A nanobody interface on the protein component of ribonuclease P

A serine on a strand of the target, the ribonuclease P protein component, sits at the centre of this site, hydrogen-bonded to the backbone of the nanobody's CDR3 loop. Around it lie a helix, a hydrophobic patch and several basic residues. All structures here are computed, and every ranking reflects a prediction of binding rather than a measurement.

Target sequence: MKNKKIIKKNHEFQTIIGKNKSFKNSTFVIYYSKNKELNFRYGISVGTKIGNAVLRNKIKRKIRSIVFDIIKNDFNAPFDIIIIARKNLLYKTFEEVSKDLTNLIKSVK

Starting nanobody: EVQLVESGGGVVQPGRSLRLSCAASGFTFSDYFMHWVRQAPGKGLEWIGNIYSGGSANYNPSLKSLVTISRDDSTNTLYLQMNSLRAEDTAIYYCARANLFAYDFDDPLDHLDYWGKGTLVTVSS

Here is the predicted structure of the unmutated complex.
């Protein structure tokens, strides 16, 4: 059940990114698409230039934690999003990263 | 095994047109963004554009008027149509597949996980 909120399939990433609707700041880009299930879902992408596999997995865990807290505080929306980390994330505190991601997610209307 | 095989290169005169093909195998072609990239002699890689299964293409703004990218998912084939070729279009042209789980918004070349060997286009009178 918890895995229903996570987008993992390549064709879903392609479809969402290909629609080319996005918001961005210095830390993240998010691509988004409406879904009909009235249920928020997200996927995560971290480029290889950001760091090695250990660092990329740490970044993914950090992002999942932030999104979990957003959902836990009664956020729900009929959107699929793909969250793309940018290099500037590495130079920001957890509080800054959390704020930057939360602002983008809540901008999707 | 993922394979990408470019074809259609050769010597052409300035002002002529050329269509390159890329035959893909070993993966579900319709699930992936596909890219064209070129490398002129002694130069770095230059991103030409990409296309996803829905048929929309994105282009390097400096090349947008010269190229058209298309794909045929029924034959697993990616195409690059080039028009009004110039000497500076001489390059090796590569077909590449995107890794969307390692997507880099700031560098379209950074998330390309499989590349063809390329096909040489020489524009010369």
């Amino acid at each position: 059940m918890k895995n229903k909120k996570i987008i993992k399939k390549n064709h879903e990433f392609q479809t969402i990114i290909g629609k080319n609707k996005s918001f961005k700041n210095s830390t993240f880009v998010i691509y988004y698409s409406k879904n009909k299930e009235l249920n928020f879902r997200y996927g995560i992408s971290v480029g290889t230039k950001i760091g090695n596999a250990v660092l990329r997995n740490k970044i993914k865990r950090k992002i999942r934690s932030i999104v979990f807290d957003i959902i836990k505080n009664d956020f729900n929306a009929p959107f699929d999003i793909i969250i793309i980390a940018r290099k500037n994330l590495l130079y920001k505190t957890f509080e800054e990263v959390s704020k930057d991601l939360t602002n983008l997610i809540k901008s999707v209307k | 095994e993922v394979q990408l095989v470019e074809s259609g290169g050769g010597v052409v005169q300035p002002g002529r047109s050329l269509r390159l093909s890329c035959a893909a195998s070993g993966f579900t072609f319709s699930d992936y963004f596909m890219h064209w990239v070129r490398q002129a002699p002694g130069k770095g890689l230059e991103w030409i554009g990409n296309i996803y299964s829905g048929g929309s293409a994105n282009y390097n703004p400096s090349l947008k008027s010269l190229v058209t990218i298309s794909r045929d998912d029924s034959t697993n084939t990616l195409y690059l149509q080039m028009n009004s070729l110039r000497a500076e279009d001489t390059a090796i042209y590569y077909c590449a597949r995107a890794n969307l789980f390692a997507y880099d918004f700031d560098d379209p070349l950074d998330h390309l996980d499989y590349w063809g060997k390329g096909t040489l286009v020489t524009v010369s009178s």

That serine is the target's S45. The binder's CDR1 and CDR2 meet the helix around target Q14, while acidic CDR3 residues reach target K49 and R86. Each candidate is made from the parent, the best design so far, and mutated positions always belong to the binder.

With L to F at position 100 and D to W at position 106, the candidate ranks far lower than the parent. These CDR3 residues originally rest against target F13 and Q14 and pair with target R86, respectively. No reliable pose emerges, so crowding and the lost charge are both possible causes.

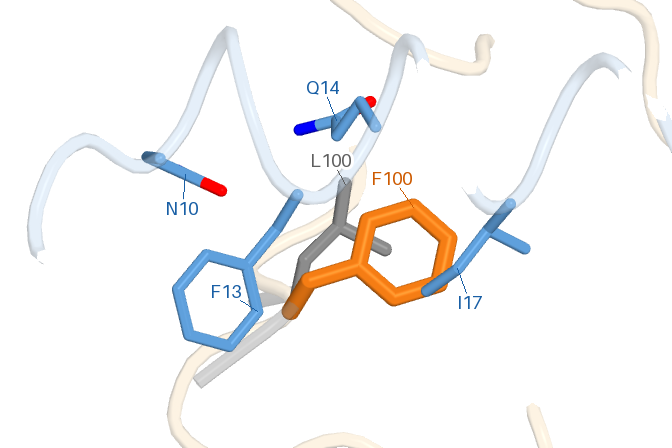
L to F at position 100 near target F13 and Q14, with the old side chain gray, the new one orange and target residues blue. These views use one predicted model apiece and draw its polar contacts as dashes; the description keeps to bonds found in a majority of the models.

Changing S to N at position 30 and F to W at position 101 lowers the rank. The CDR1 backbone at 30 still bonds to target Q14. In CDR3, tryptophan keeps contact with target N10 and F13 but trades packing against K8 and K9 for a hydrogen bond to the K8 backbone, perhaps a poor exchange.

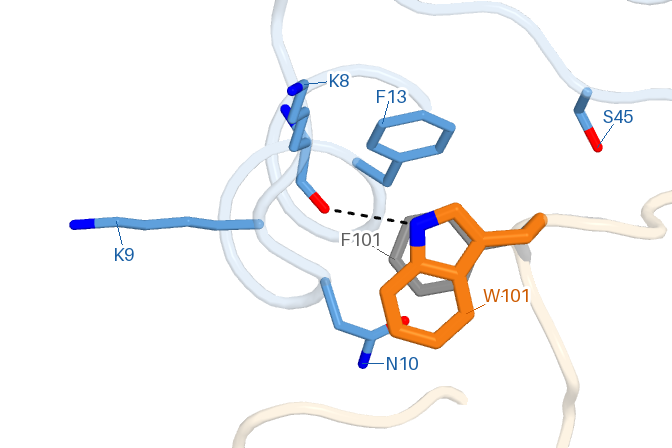
F to W at position 101 among target K8, K9, N10 and F13.

A candidate carrying L to P at position 100 and F to V at position 101 ranks far lower and cannot be placed with confidence. Both parent residues bond to target S45 through their backbones. Proline may disrupt this arrangement, and valine offers target F13 less surface.

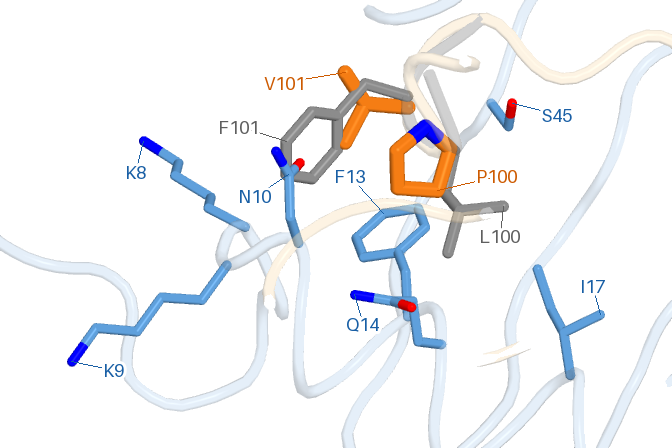
L to P at position 100 and F to V at position 101 beside target F13 and S45.

Pairing F to L at position 33 with D to S at position 106 gives a lower rank. In CDR1, packing against target Q14, I17 and G18 gives way to a backbone bond to Q14. The salt bridge to target R86 disappears, and binder F105 leaves target K24. A new bond from binder S53 to target Q14 apparently does not compensate.

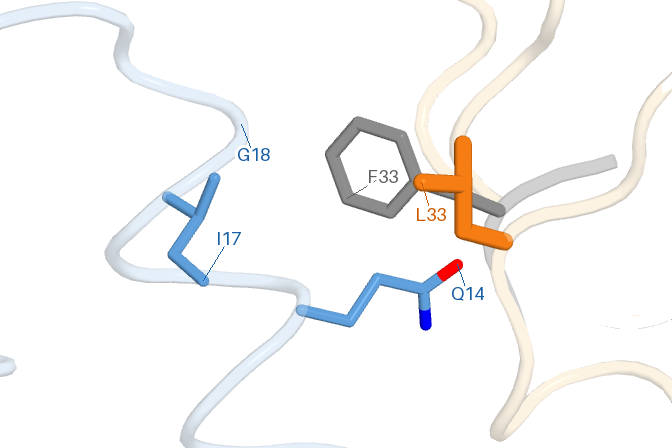
F to L at position 33 near target Q14, I17 and G18.

With Y to E at position 32 and L to N at position 100, the candidate ranks higher and becomes the parent. In CDR1, E32 hydrogen-bonds to target N10, where tyrosine only packs. Binder N100 also bonds to N10 while preserving leucine's contacts, suggesting that this amide favors polar partners, though neither mutation is tested alone. Binder S30 and D31 lose their earlier backbone bonds, D31 gains one to target H11, and F33 settles against target H11 and T15.

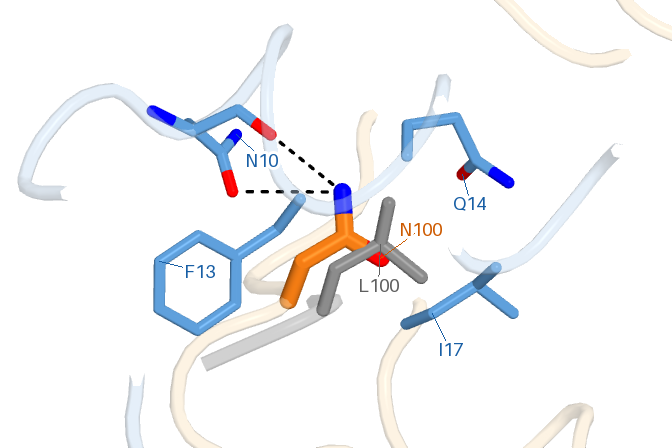
L to N at position 100 beside target N10, F13 and Q14.

Mutating F to R at position 33 and D to A at position 106 leaves the candidate ranked far lower, its pose uncertain. It gives up both the ring against the target helix and the charge facing target R86. Arginine may also suit this basic protein poorly.

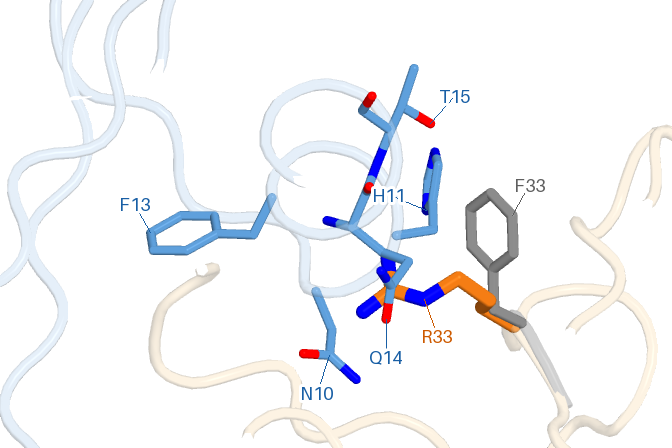
F to R at position 33, overlaid on the parent's pose, near target H11, Q14 and T15.

The combination of N to W at position 100 and Y to H at position 103 ranks far lower. No dependable complex is predicted. Tryptophan probably cannot reproduce asparagine's bonds to target N10, while histidine offers less hydrophobic surface where the CDR3 tyrosine meets target I17 and I84.

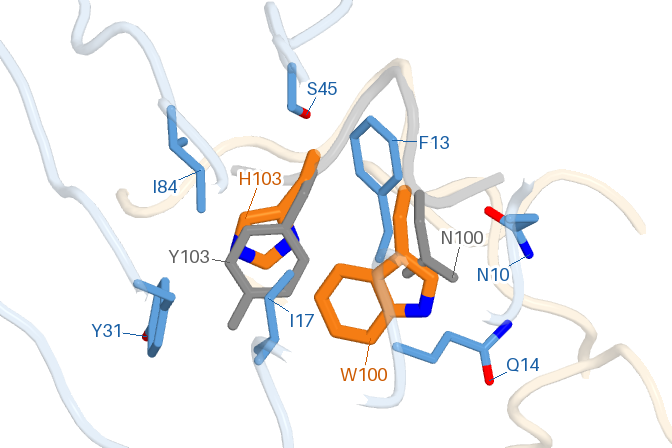
N to W at position 100 and Y to H at position 103 near target N10, I17 and I84.

After N to S at position 50 and D to W at position 107, the rank is far lower. The parent's N50, in CDR2, only grazes target Q14, whereas D107, in CDR3, forms a salt bridge with target K49. Losing that bridge seems the likelier cause, but there is no trustworthy pose to check.

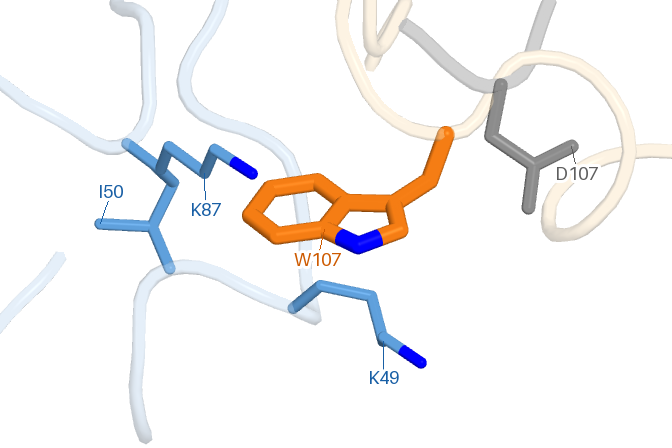
D to W at position 107 beside target K49, I50 and K87.

Introducing E to I at position 32 and F to D at position 101 sends the rank far lower and leaves the placement unresolved. Isoleucine's side chain cannot hydrogen-bond to target N10, and aspartate presumably cannot replace a ring lying against target F13, despite the lysines nearby.

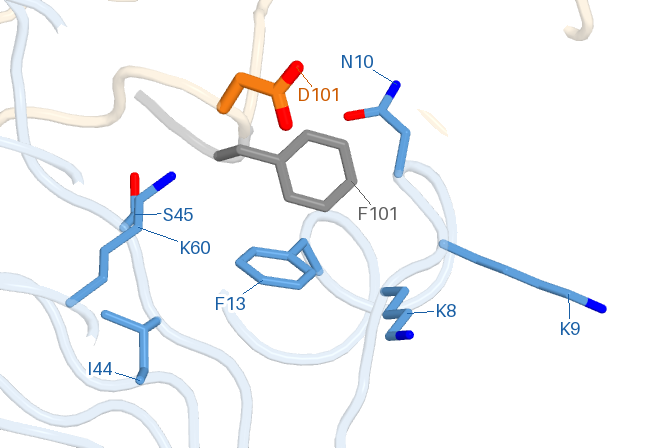
F to D at position 101 among target K8, K9, F13 and K60.

The candidate with E to A at position 32 and F to H at position 101 also ranks far lower, without a convincing pose. Alanine removes a bonding partner for target N10. Histidine retains a ring, but perhaps one too small and polar for phenylalanine's place.

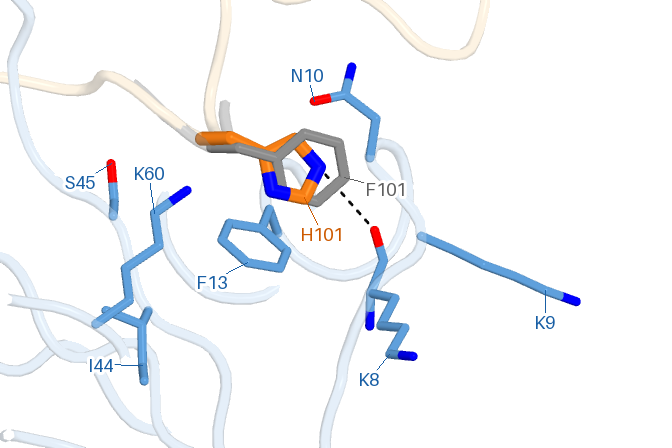
F to H at position 101 near target N10, F13 and I44.

Together, F to L at position 33 and Y to A at position 103 rank far lower. They remove the binder's rings facing the target helix and the patch at target I17 and I84. Lost packing is a plausible cause, although the new geometry is uncertain.

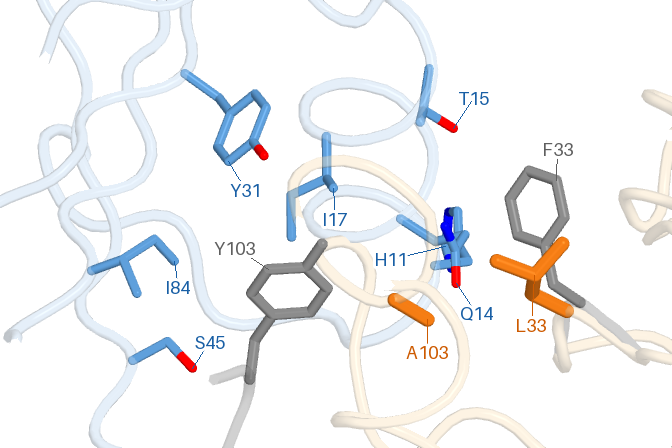
F to L at position 33 and Y to A at position 103, overlaid on the parent's pose, near target Q14, I17 and I84.

With N to D at position 50 and Y to R at position 103, the candidate ranks far lower and finds no clear position. Binder N50 has little contact to lose, so a charge facing target I17 and I84 is the more obvious suspect.

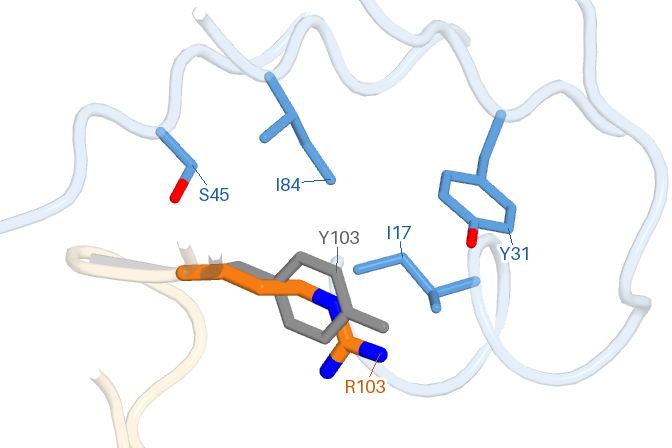
Y to R at position 103 beside target I17, Y31 and I84.

Combining F to Y at position 33 with H to T at position 111 ranks far higher, and both mutations pass into the parent. Tyrosine keeps the packing against target H11, Q14 and T15 and adds a hydrogen bond to T15. In CDR3, position 111 loses its marginal contact with Q14. Elsewhere, binder N100 gains a bond to Q14 and D104 a salt bridge to target K49, while D110 loses its bond to target T48. The added hydroxyl is an appealing explanation, but threonine may help by letting the loop resettle.

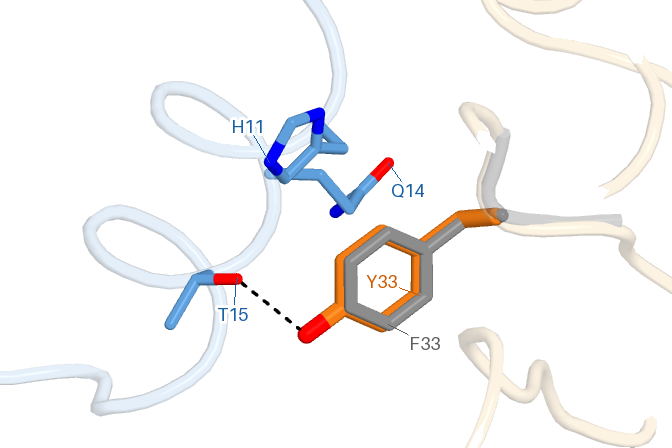
F to Y at position 33 beside target H11, Q14 and T15.

Changing F to M at position 105 and D to Q at position 110, both in CDR3, gives a far lower rank. In the parent, the ring lies against target K24, V29, Y31 and R86, and the acid pairs with target K49. A flexible chain and a neutral amide may be poor substitutes, and no reliable pose results.

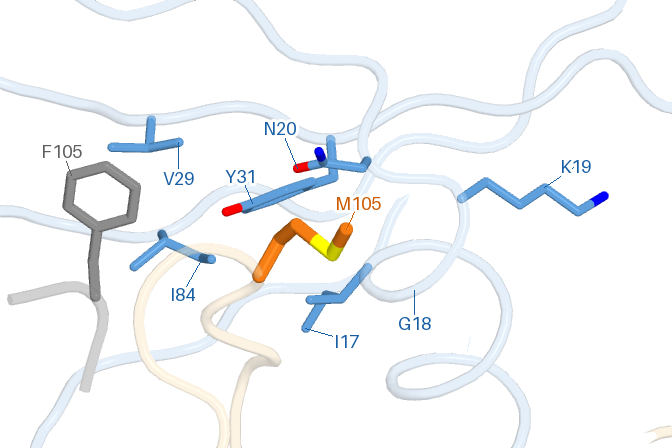
F to M at position 105, overlaid on the parent's pose, near target V29, Y31 and I84.

With Y to L at position 33 and F to P at position 101, the candidate ranks far lower, its orientation in doubt. Leucine lacks the ring and hydroxyl that meet target T15. Proline has neither an aromatic ring nor a backbone amide hydrogen, which probably disturbs the contacts with target F13, S45 and V46.

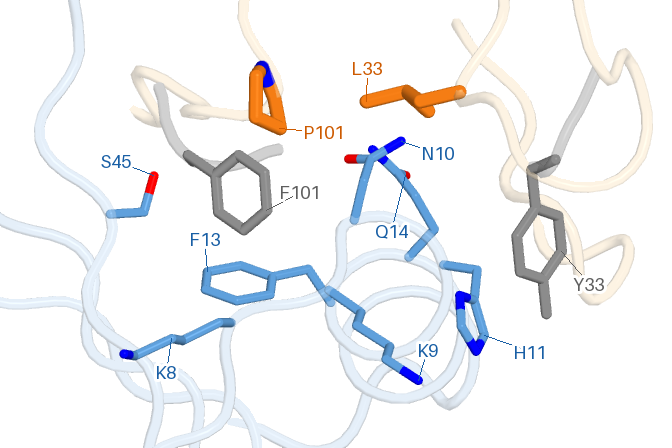
Y to L at position 33 and F to P at position 101 near target H11, F13, Q14 and S45.

A candidate with D to S at position 31 and E to D at position 32 ranks far lower. The backbone bond from position 31 to target H11 fades to a faint touch, D32 still bonds to target N10, and binder D104 loses its packing against target K49. These modest changes do not readily explain so large a fall.

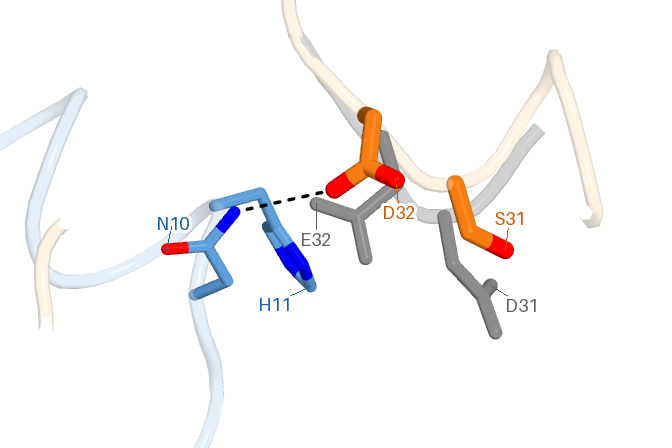
D to S at position 31 and E to D at position 32 beside target N10 and H11.

Pairing Y to L at position 33 with Y to F at position 103 yields a far lower rank and no credible complex. Phenylalanine could in principle keep the packing against target I17 and I84, so suspicion falls on the ring lost beside target H11, Q14 and T15, though either missing hydroxyl may matter.

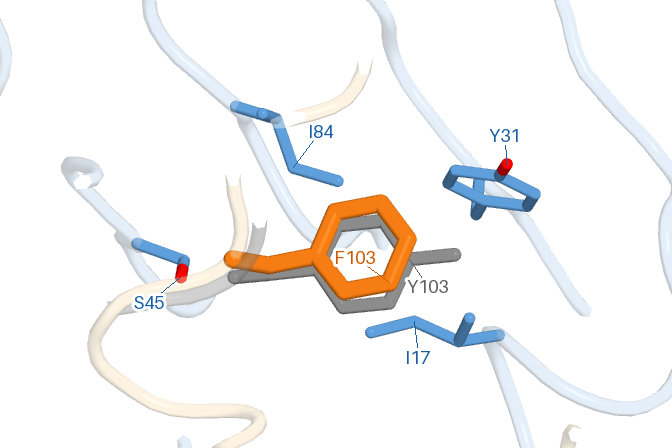
Y to F at position 103 near target I17, Y31, S45 and I84.

Carrying Y to F at position 103 and D to M at position 110, the candidate ranks far lower and has no well-defined placement. Methionine cannot keep the salt bridge to target K49. That may explain the fall, but phenylalanine at 103 is never tested alone and may share the blame.

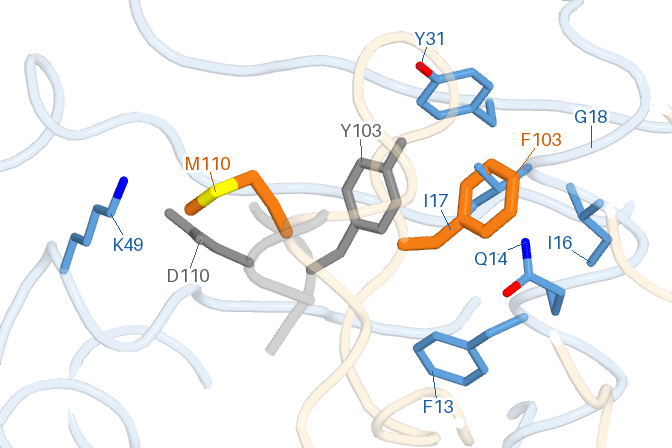
Y to F at position 103 and D to M at position 110, overlaid on the parent's pose, near target I17, Y31 and K49.

The best design carries Y to E at position 32, F to Y at position 33, L to N at position 100 and H to T at position 111. It ranks far higher than the starting nanobody, and its interface is predicted with confidence.

Final nanobody: EVQLVESGGGVVQPGRSLRLSCAASGFTFSDEYMHWVRQAPGKGLEWIGNIYSGGSANYNPSLKSLVTISRDDSTNTLYLQMNSLRAEDTAIYYCARANNFAYDFDDPLDTLDYWGKGTLVTVSS

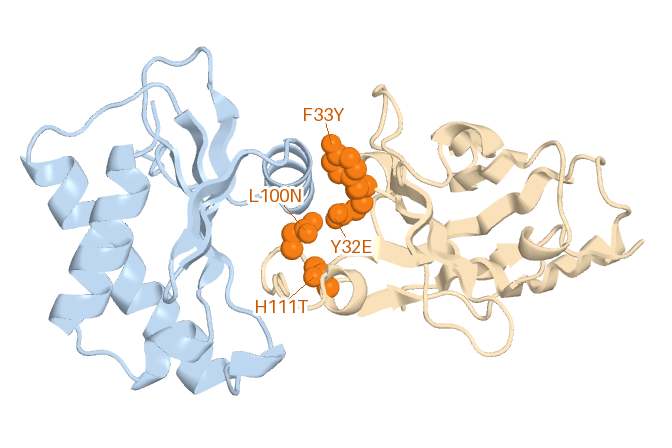
The final complex, with the target pale blue, the binder pale orange and the side chains that differ from the start as orange spheres.

The predictions favor a binder whose CDR3 backbone, from position 100 to 103, bonds to target S45, with glutamate at 32 and asparagine at 100 as polar partners for target N10. Around this core they favor aromatic rings: tyrosine at 33 against the helix, phenylalanine at 101 against target F13, tyrosine at 103 against target I17 and I84, and phenylalanine at 105 against target V29 and Y31. Aspartates at 104, 107 and 110 pair with target K49, and another at 106 with target R86. Because the mutations come in pairs, each single preference remains an inference. On that footing, the changes to avoid for predicted binding are large rings or proline at 100, replacements for the four aromatic residues, and loss of the acids facing the target's basic side chains.